# Side-chain replacements in a minibinder for GTP-dependent dephospho-CoA kinase

The target is GTP-dependent dephospho-CoA kinase from Pyrodictium sp.: MRCVFAENCTLILPSWLRRRLREPFLGSTVYPDLPYQLLALQDHVTVGDIVTNVAWRMGLRPRIAVYDCRSARREVACPKPPEDYRVYRVANPASTLTYRAMKLIDELVSRVLVFRDEFAAVVVDGEEDLIALYLAAKLPSHTLLVYGQPMLGVVVVDVDESVREAALTLLSCFELYCEC

The starting design is a 75-residue minibinder: MKTPKTIEDKIEFVIELAEEEGQEKKVKQYKKILKKYQESGSIDVLKKLARKAQKEGNDSMYIFIKYLLEFHDKN

Predicted complex (target, then binder):
């Protein structure tokens, strides 16, 4: 009957937006491979196992790396963060943005991108793709958001106010589920 | 598609999304919000529409209108 909205609430991707979210984000650039030279010069955040693994193998240091450990269930190793990364774990079921995931990202953007206190790895139990959209809404300007798009390549978004406003407007179309 | 920098831009952005995805009911709802906002020129109409959406249990519309109100307060 009475709901505790803030801590019980989850954003749910409505089915009518699924097709749009399979397209590269507006104003992004798609590369065939991870663009090392670009990423070496700018703060960046990776979302996904493949782009994160490639970035770390190349000696890049994403300020925040978000990935799932899905491969451990198939005897394929999870991405291994460098020792100076602080590791966080959060549940984020398919087609959702949970309150806890959104809160963790808000805190990490502050600690990692604003105060620069740490490098962070976020291991997602579930799916991480909508966390990329949330990061597009929250990252400070001049941060590169990097994720893989199946069949297309590596998508790079140079975050600015326009990117944040578009991402926030898309998120405002999500459904809200709050447990009572 | 233009960057949604104003309240009108944001409503037009979601209208275009809903049209592209064949969401006729949502298109009608968003167009009604746009029309009422344009006719009044006032944020107060959005406050009324948010209360109506909340009373009707239209949670997705409530969230959208609250987002517009928060954007207005920030800017």
């Amino acid at each position: 009957m009475r709901c505790v909205f803030a801590e019980n609430c989850t954003l749910i991707l409505p089915s009518w937006l699924r097709r749009r979210l399979r397209e590269p984000f507006l104003g992004s650039t798609v590369y065939p491979d991870l663009p090392y030279q670009l990423l070496a010069l700018q703060d960046h955040v990776t979302v996904g196992d493949i782009v994160t693994n490639v970035a770390w193998r190349m000696g890049l240091r994403p300020r925040i790396a978000v990935y799932d450990c899905r491969s451990a269930r198939r005897e394929v190793a999870c991405p291994k963060p460098p020792e100076d990364y602080r590791v966080y774990r959060v549940a984020n079921p398919a087609s959702t943005l949970t309150y806890r995931a959104m809160k963790l990202i808000d805190e990490l953007v502050s600690r990692v991108l604003v105060f620069r206190d740490e490098f962070a790895a976020v291991v997602v139990d579930g799916e991480e793709d909508l966390i990329a959209l949330y990061l597009a809404a929250k990252l400070p300007s001049h941060t590169l958001l990097v994720y893989g798009q199946p069949m297309l390549g590596v998508v790079v978004v140079d975050v600015d106010e326009s990117v944040r406003e578009a991402a926030l407007t898309l998120l405002s179309c999500f459904e809200l589920y709050c447990e009572c | 598609m233009k960057t949604p920098k104003t309240i009108e831009d944001k409503i037009e952005f979601v209208i275009e999304l809903a049209e592209e995805e064949g969401q006729e009911k949502k298109v009608k709802q968003y167009k009604k919000i746009l029309k009422k906002y344009q006719e009044s020129g006032s944020i107060d109409v959005l406050k009324k529409l948010a209360r109506k959406a909340q009373k009707e249990g239209n949670d997705s519309m409530y969230i959208f209108i609250k987002y517009l109100l928060e954007f207005h307060d920030k800017n």

The site centers on two helical stretches of the target, one bearing W16, R19 and R20, the other running from S162 to C173, with L176 on a nearby strand. The binder meets it mainly through its N-terminal loop and helices 1 and 4. All structures and outcomes here are computed predictions, untested by experiment. Each mutant is made from, and compared with, the working design, meaning the best one so far.

## Mutant 1: K74->F

The binder's K74, in helix 4, has no stable contact with the target. Replacing it with phenylalanine is predicted to be severely damaging, and the mutant cannot be placed on the target with confidence. No lost contact explains this, though exchanging a charge for a greasy ring may disturb the binder itself.

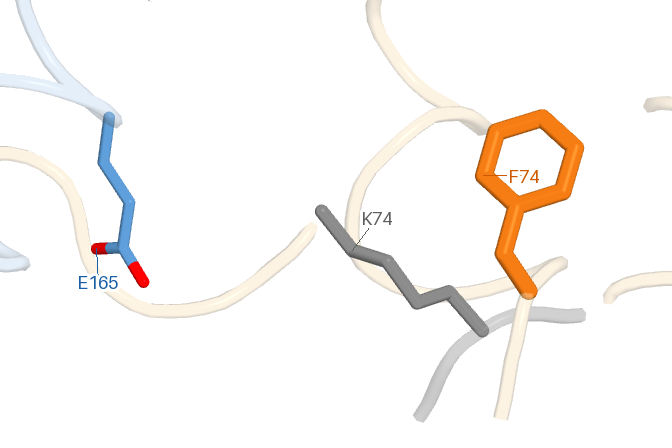
K74->F near target E165, with the old side chain in gray, the new one in orange and target residues in blue. In every panel, a dashed line is a polar contact in that particular model; the description keeps to bonds found in a majority of the models.

## Mutant 2: D59->Q

D59, also in binder helix 4, makes no lasting contact with the target. Glutamine here is predicted to be advantageous, and the mutant becomes the working design. Q59 packs against target L176 and hydrogen-bonds to its backbone. The longer, neutral side chain probably reaches a partner that aspartate cannot.

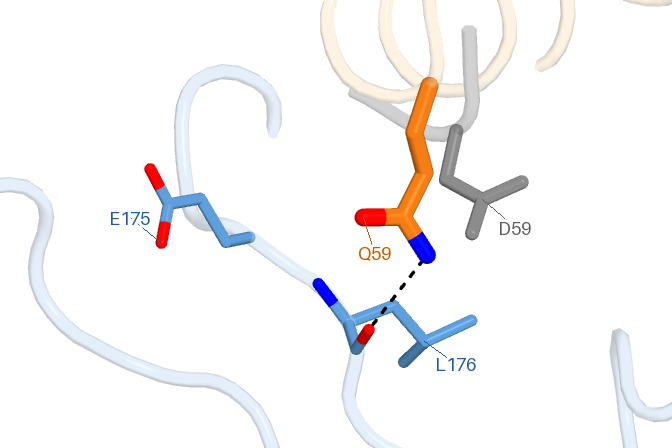
D59->Q with target E175 and L176.

## Mutant 3: K5->L

In the binder's N-terminal loop, K5 only grazes target S162. The prediction for leucine is strongly damaging, so the lysine stays. No reliable bound arrangement emerges, and the loss of so slight a contact does not explain why.

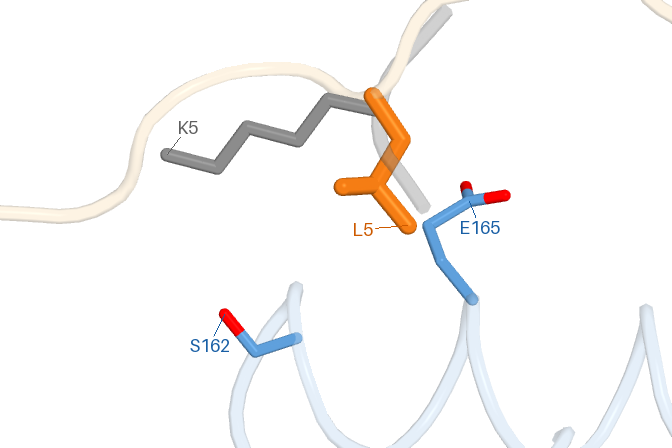
K5->L, laid onto the earlier design's pose, with target S162 and E165.

## Mutant 4: F13->L

F13, in binder helix 1, lies against target A166, T169 and L170. Leucine is predicted to be highly damaging. It retains only the T169 contact, and a new hydrogen bond from binder Y67 to target E165 does not compensate. The smaller side chain probably cannot cover the largely nonpolar patch that the ring spans.

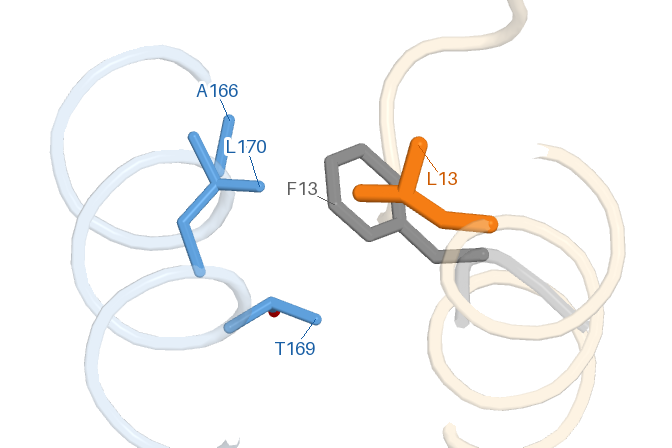
F13->L with target A166, T169 and L170.

## Mutant 5: K26->E

From binder helix 2, K26 rests against target W16. Reversing its charge is predicted to be severely damaging. E26 still touches W16, and binder A18 now packs there too, so the cause may be chemical. An electron-rich indole ring generally suits a neighboring cation better than a carboxylate.

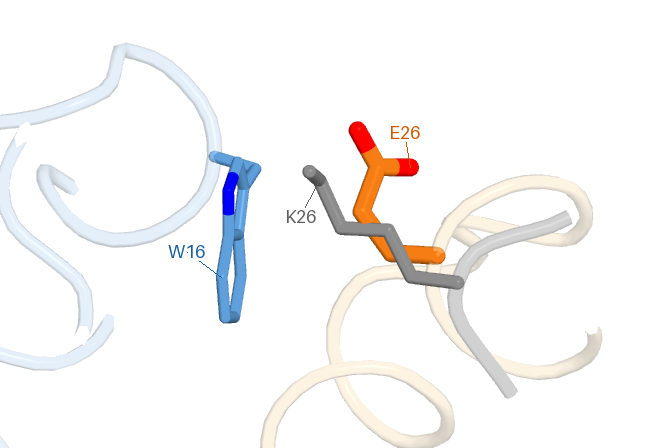
K26->E with target W16.

## Mutant 6: T3->P

T3, in the binder's N-terminal loop, packs against target S162. Proline is predicted to be advantageous and joins Q59 in the working design. P3 touches the same serine, so the gain has no obvious source in the contacts. Proline restricts the backbone and, next to P4, may hold the loop in a suitable shape.

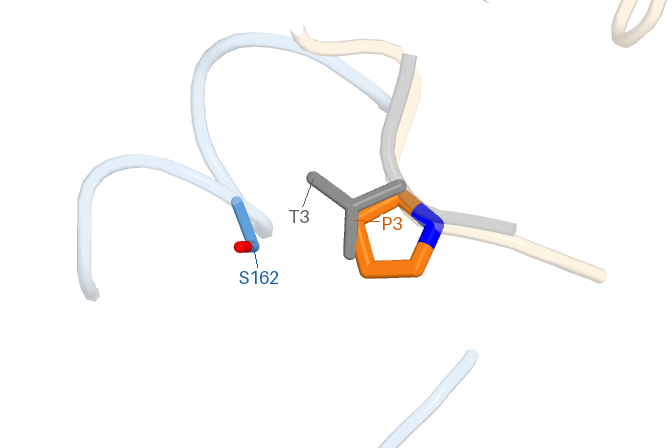
T3->P with target S162.

## Mutant 7: K5->L and Q54->E

This mutant pairs two binder replacements. K5 brushes target S162, while Q54, in helix 3, has no regular target contact. Together they are predicted to be advantageous, and both enter the working design.

L5 packs against target E161 and E165, presumably along their methylene groups, while E54 makes no consistent contact. Neither replacement can take the credit alone. K5->L is damaging in mutant 3, so its effect appears to depend on context, which could mean P3, E54 or both.

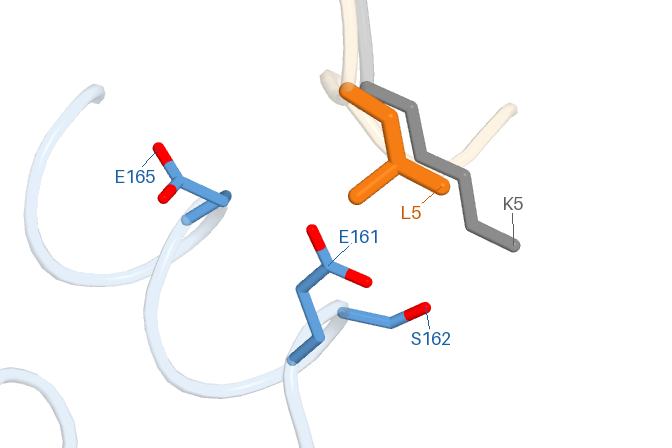
K5->L with target E161, S162 and E165.

## Mutant 8: Y30->N

The binder's Y30 lightly touches target W16 and C173 from helix 2. Asparagine is predicted to be tolerated but brings no gain, so tyrosine stays. N30 loses these contacts, while binder Y67 gains a hydrogen bond to target E165. The ring's glancing contacts seem dispensable.

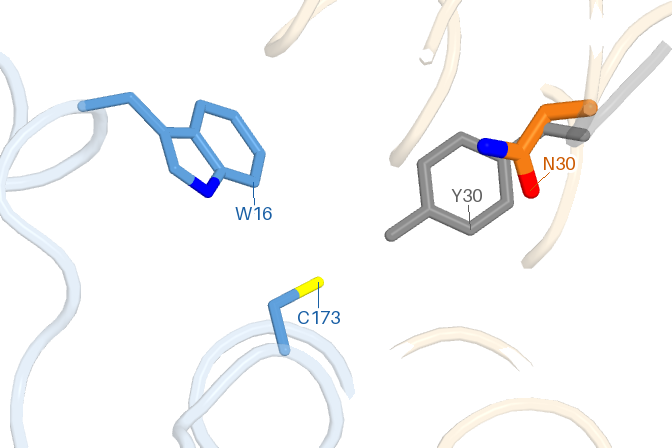
Y30->N with target W16 and C173.

## Mutant 9: E20->Q

In the working design, E20 of binder helix 1 only skims target R19 and R20. Removing its charge is predicted to be neutral, and glutamate is kept. Q20 skims the same arginines. The salt bridge that E20 makes with R20 in the starting design is already absent, which may explain why the charge matters little.

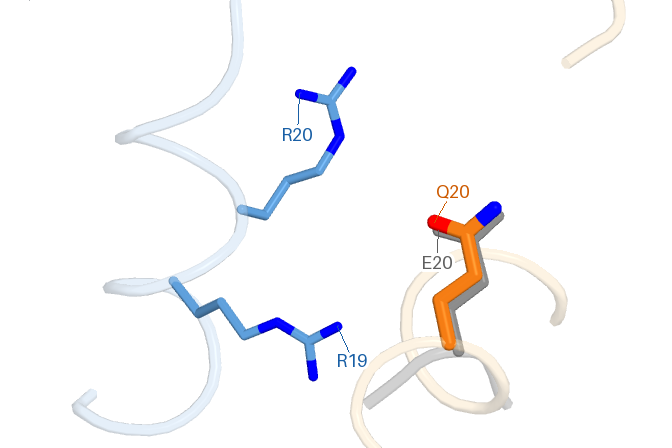
E20->Q with target R19 and R20.

## Mutant 10: Y67->F

Y67, in binder helix 4, packs against target L168, T169 and S172 and hydrogen-bonds to T169. Deleting its hydroxyl is predicted to be strongly damaging. F67 keeps L168 and S172 and picks up target L11 and L171, but loses T169 altogether. The hydrogen bond probably anchors the ring, and the new hydrophobic contacts appear to be a poor substitute.

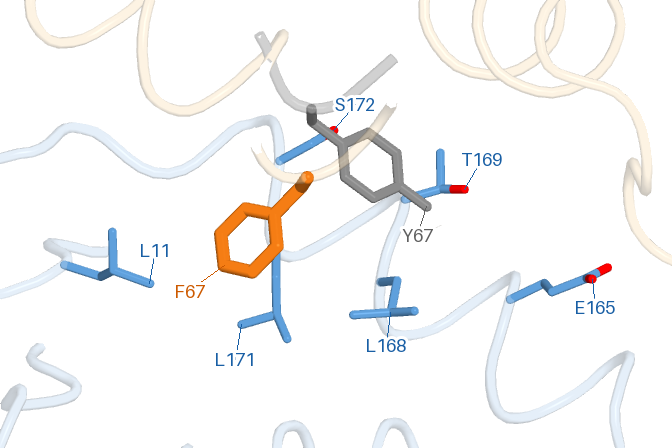
Y67->F with target L11, E165, L168, T169, L171 and S172.

## Mutant 11: E54->D

E54, in binder helix 3, has no steady partner on the target. Shortening it to aspartate is tolerated in the prediction, without displacing the working design. D54 just reaches target M1, and the bond from binder Y67 to target E165 appears again. Either acid seems to serve at this peripheral position.

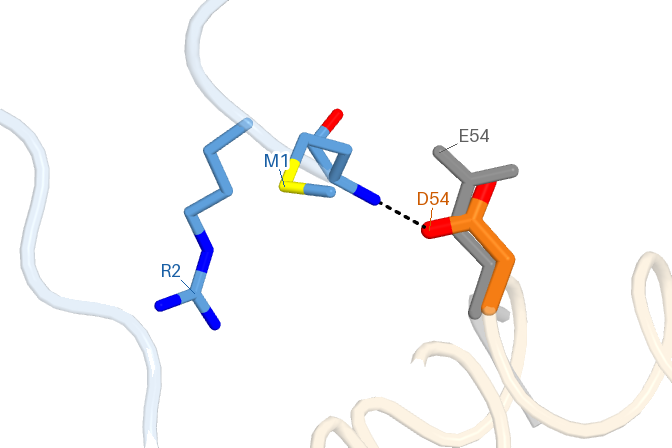
E54->D with target M1 and R2.

## Mutant 12: A18->L

A18, in binder helix 1, makes marginal contact with target W16. Leucine is predicted to be tolerated, with no advantage, so alanine remains. L18 packs against W16, but binder L17 and K26 both lose their contacts with that ring. The larger side chain apparently trades existing packing for its own.

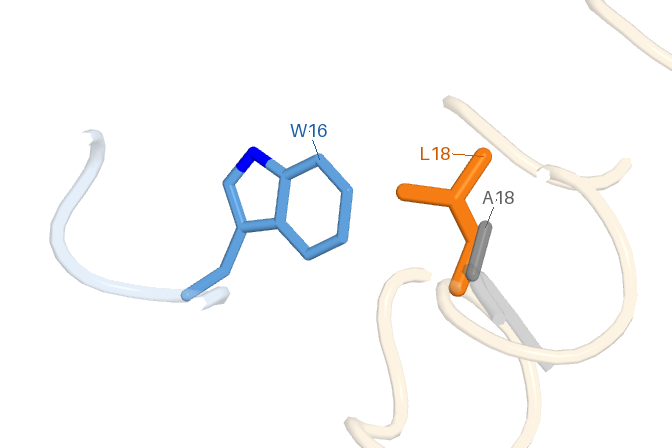
A18->L with target W16.

## Mutant 13: F71->L

The binder's F71, in helix 4, only brushes target E165. For leucine the predicted effect is severely damaging, and no dependable complex is obtained. So faint a contact cannot readily account for this. The ring may instead support the binder's own packing.

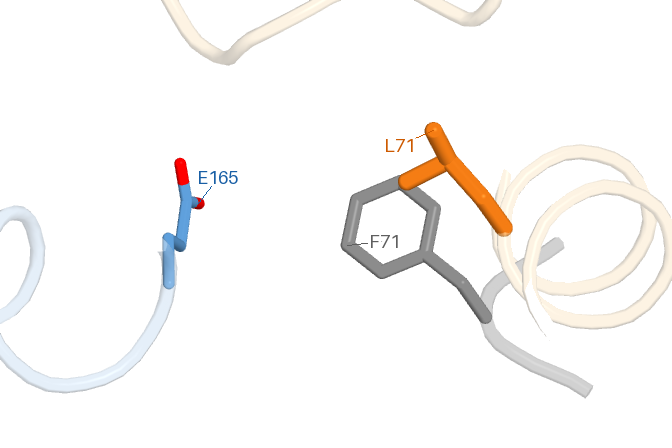
F71->L with target E165.

## Mutant 14: A18->K

Binder A18, at the fringe of target W16, is now replaced with lysine. This is predicted to be highly damaging, leaving the binder's position on the target uncertain. Since leucine is tolerated, size alone is an unlikely cause. A charge may be hard to accommodate in this sheltered spot.

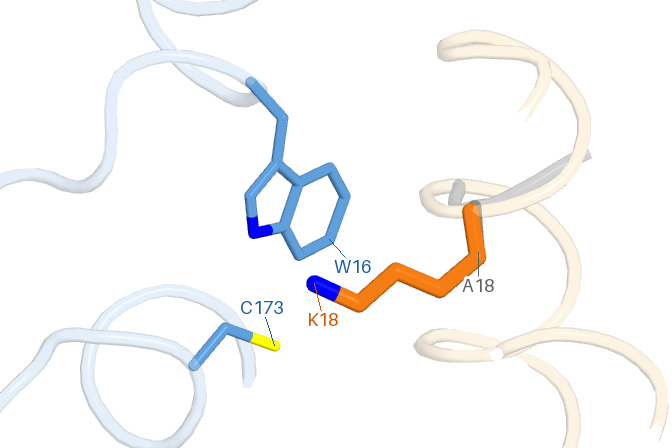
A18->K, laid onto the earlier design's pose, with target W16 and C173.

## Mutant 15: Y67->H

Histidine replaces binder Y67, which contacts target L168, T169 and S172 and hydrogen-bonds to T169. The exchange is predicted to be tolerated, though no better, and tyrosine is retained. H67 preserves that packing and the hydrogen bond, while binder I63 adds contact with target S172. Set beside phenylalanine, this suggests that the position needs a ring able to bond to T169.

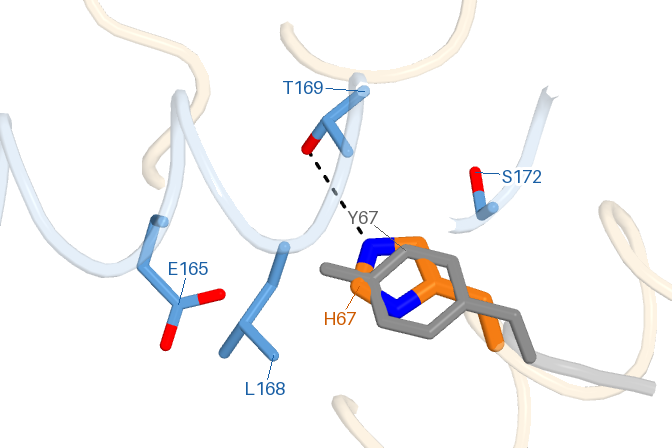
Y67->H with target E165, L168, T169 and S172.

## Mutant 16: F71->Y

Here binder F71, which lightly touches target E165, gains a hydroxyl. The prediction is neutral, so the working design stands. Y71 packs more fully against E165, and binder Y67 hydrogen-bonds to that glutamate. With tyrosine tolerated and leucine damaging, the aromatic ring is probably what matters.

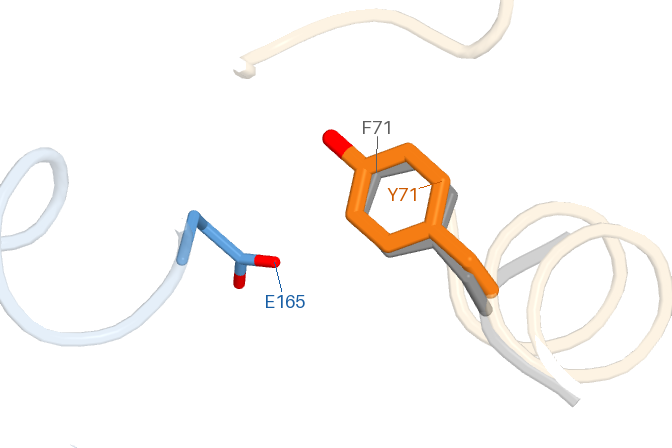
F71->Y with target E165.

## Mutant 17: I63->M

I63, in binder helix 4, packs against target L176. Methionine is predicted to be tolerated without benefit and is not carried forward. M63 keeps the L176 contact, and binder Y67 again bonds to target E165. Either hydrophobic side chain seems able to cover the leucine.

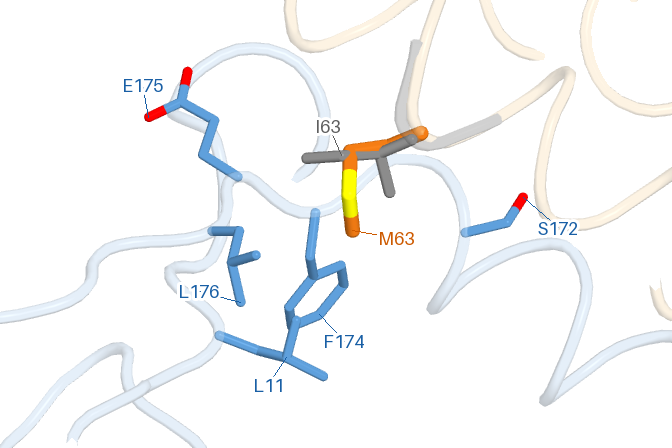
I63->M with target L11, S172, F174, E175 and L176.

## The final design

The best design overall is mutant 7, which carries T3->P, K5->L, Q54->E and D59->Q. It is predicted to be far better than the starting design, and its interface is modelled with confidence.

Its sequence is: MKPPLTIEDKIEFVIELAEEEGQEKKVKQYKKILKKYQESGSIDVLKKLARKAEKEGNQSMYIFIKYLLEFHDKN

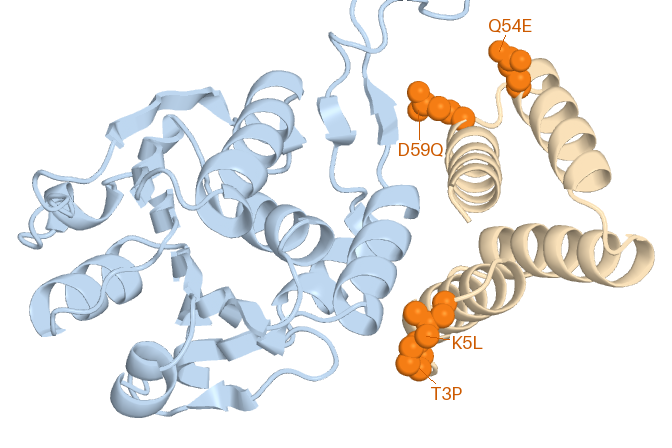
The final complex, with the target in pale blue, the binder in pale orange and side chains that differ from the start as orange spheres.

## What this target wants from a binder

The predictions favor broad coverage of the target's helix around T169, combined with specific hydrogen bonds. Binder position 13 is best served by a large ring spanning target A166, T169 and L170. Position 67 needs a ring that can bond to T169, either tyrosine or histidine. Binder K10 also bonds to T169 and forms a salt bridge with E165, while V14 covers C173, although neither is varied here.

Target W16 is surrounded by binder L17, E21, Q23 and K26, with E21 also pairing with target R19. The predictions favor lysine over glutamate at binder position 26, and a nonpolar residue at 18. At target L176, they favor glutamine at binder position 59 to reach the backbone, with isoleucine or methionine at 63. In the binder's N-terminal loop they favor proline at 3, while leucine at 5 is supported only in the company of P3 and E54.

The changes to avoid are shrinking binder F13 or F71 to leucine, removing the polar group at 67, and placing lysine at 18, glutamate at 26 or phenylalanine at 74. Extra contacts are not enough in themselves: the bond from binder Y67 to target E165 recurs in several mutants, none of which is predicted to improve on the working design.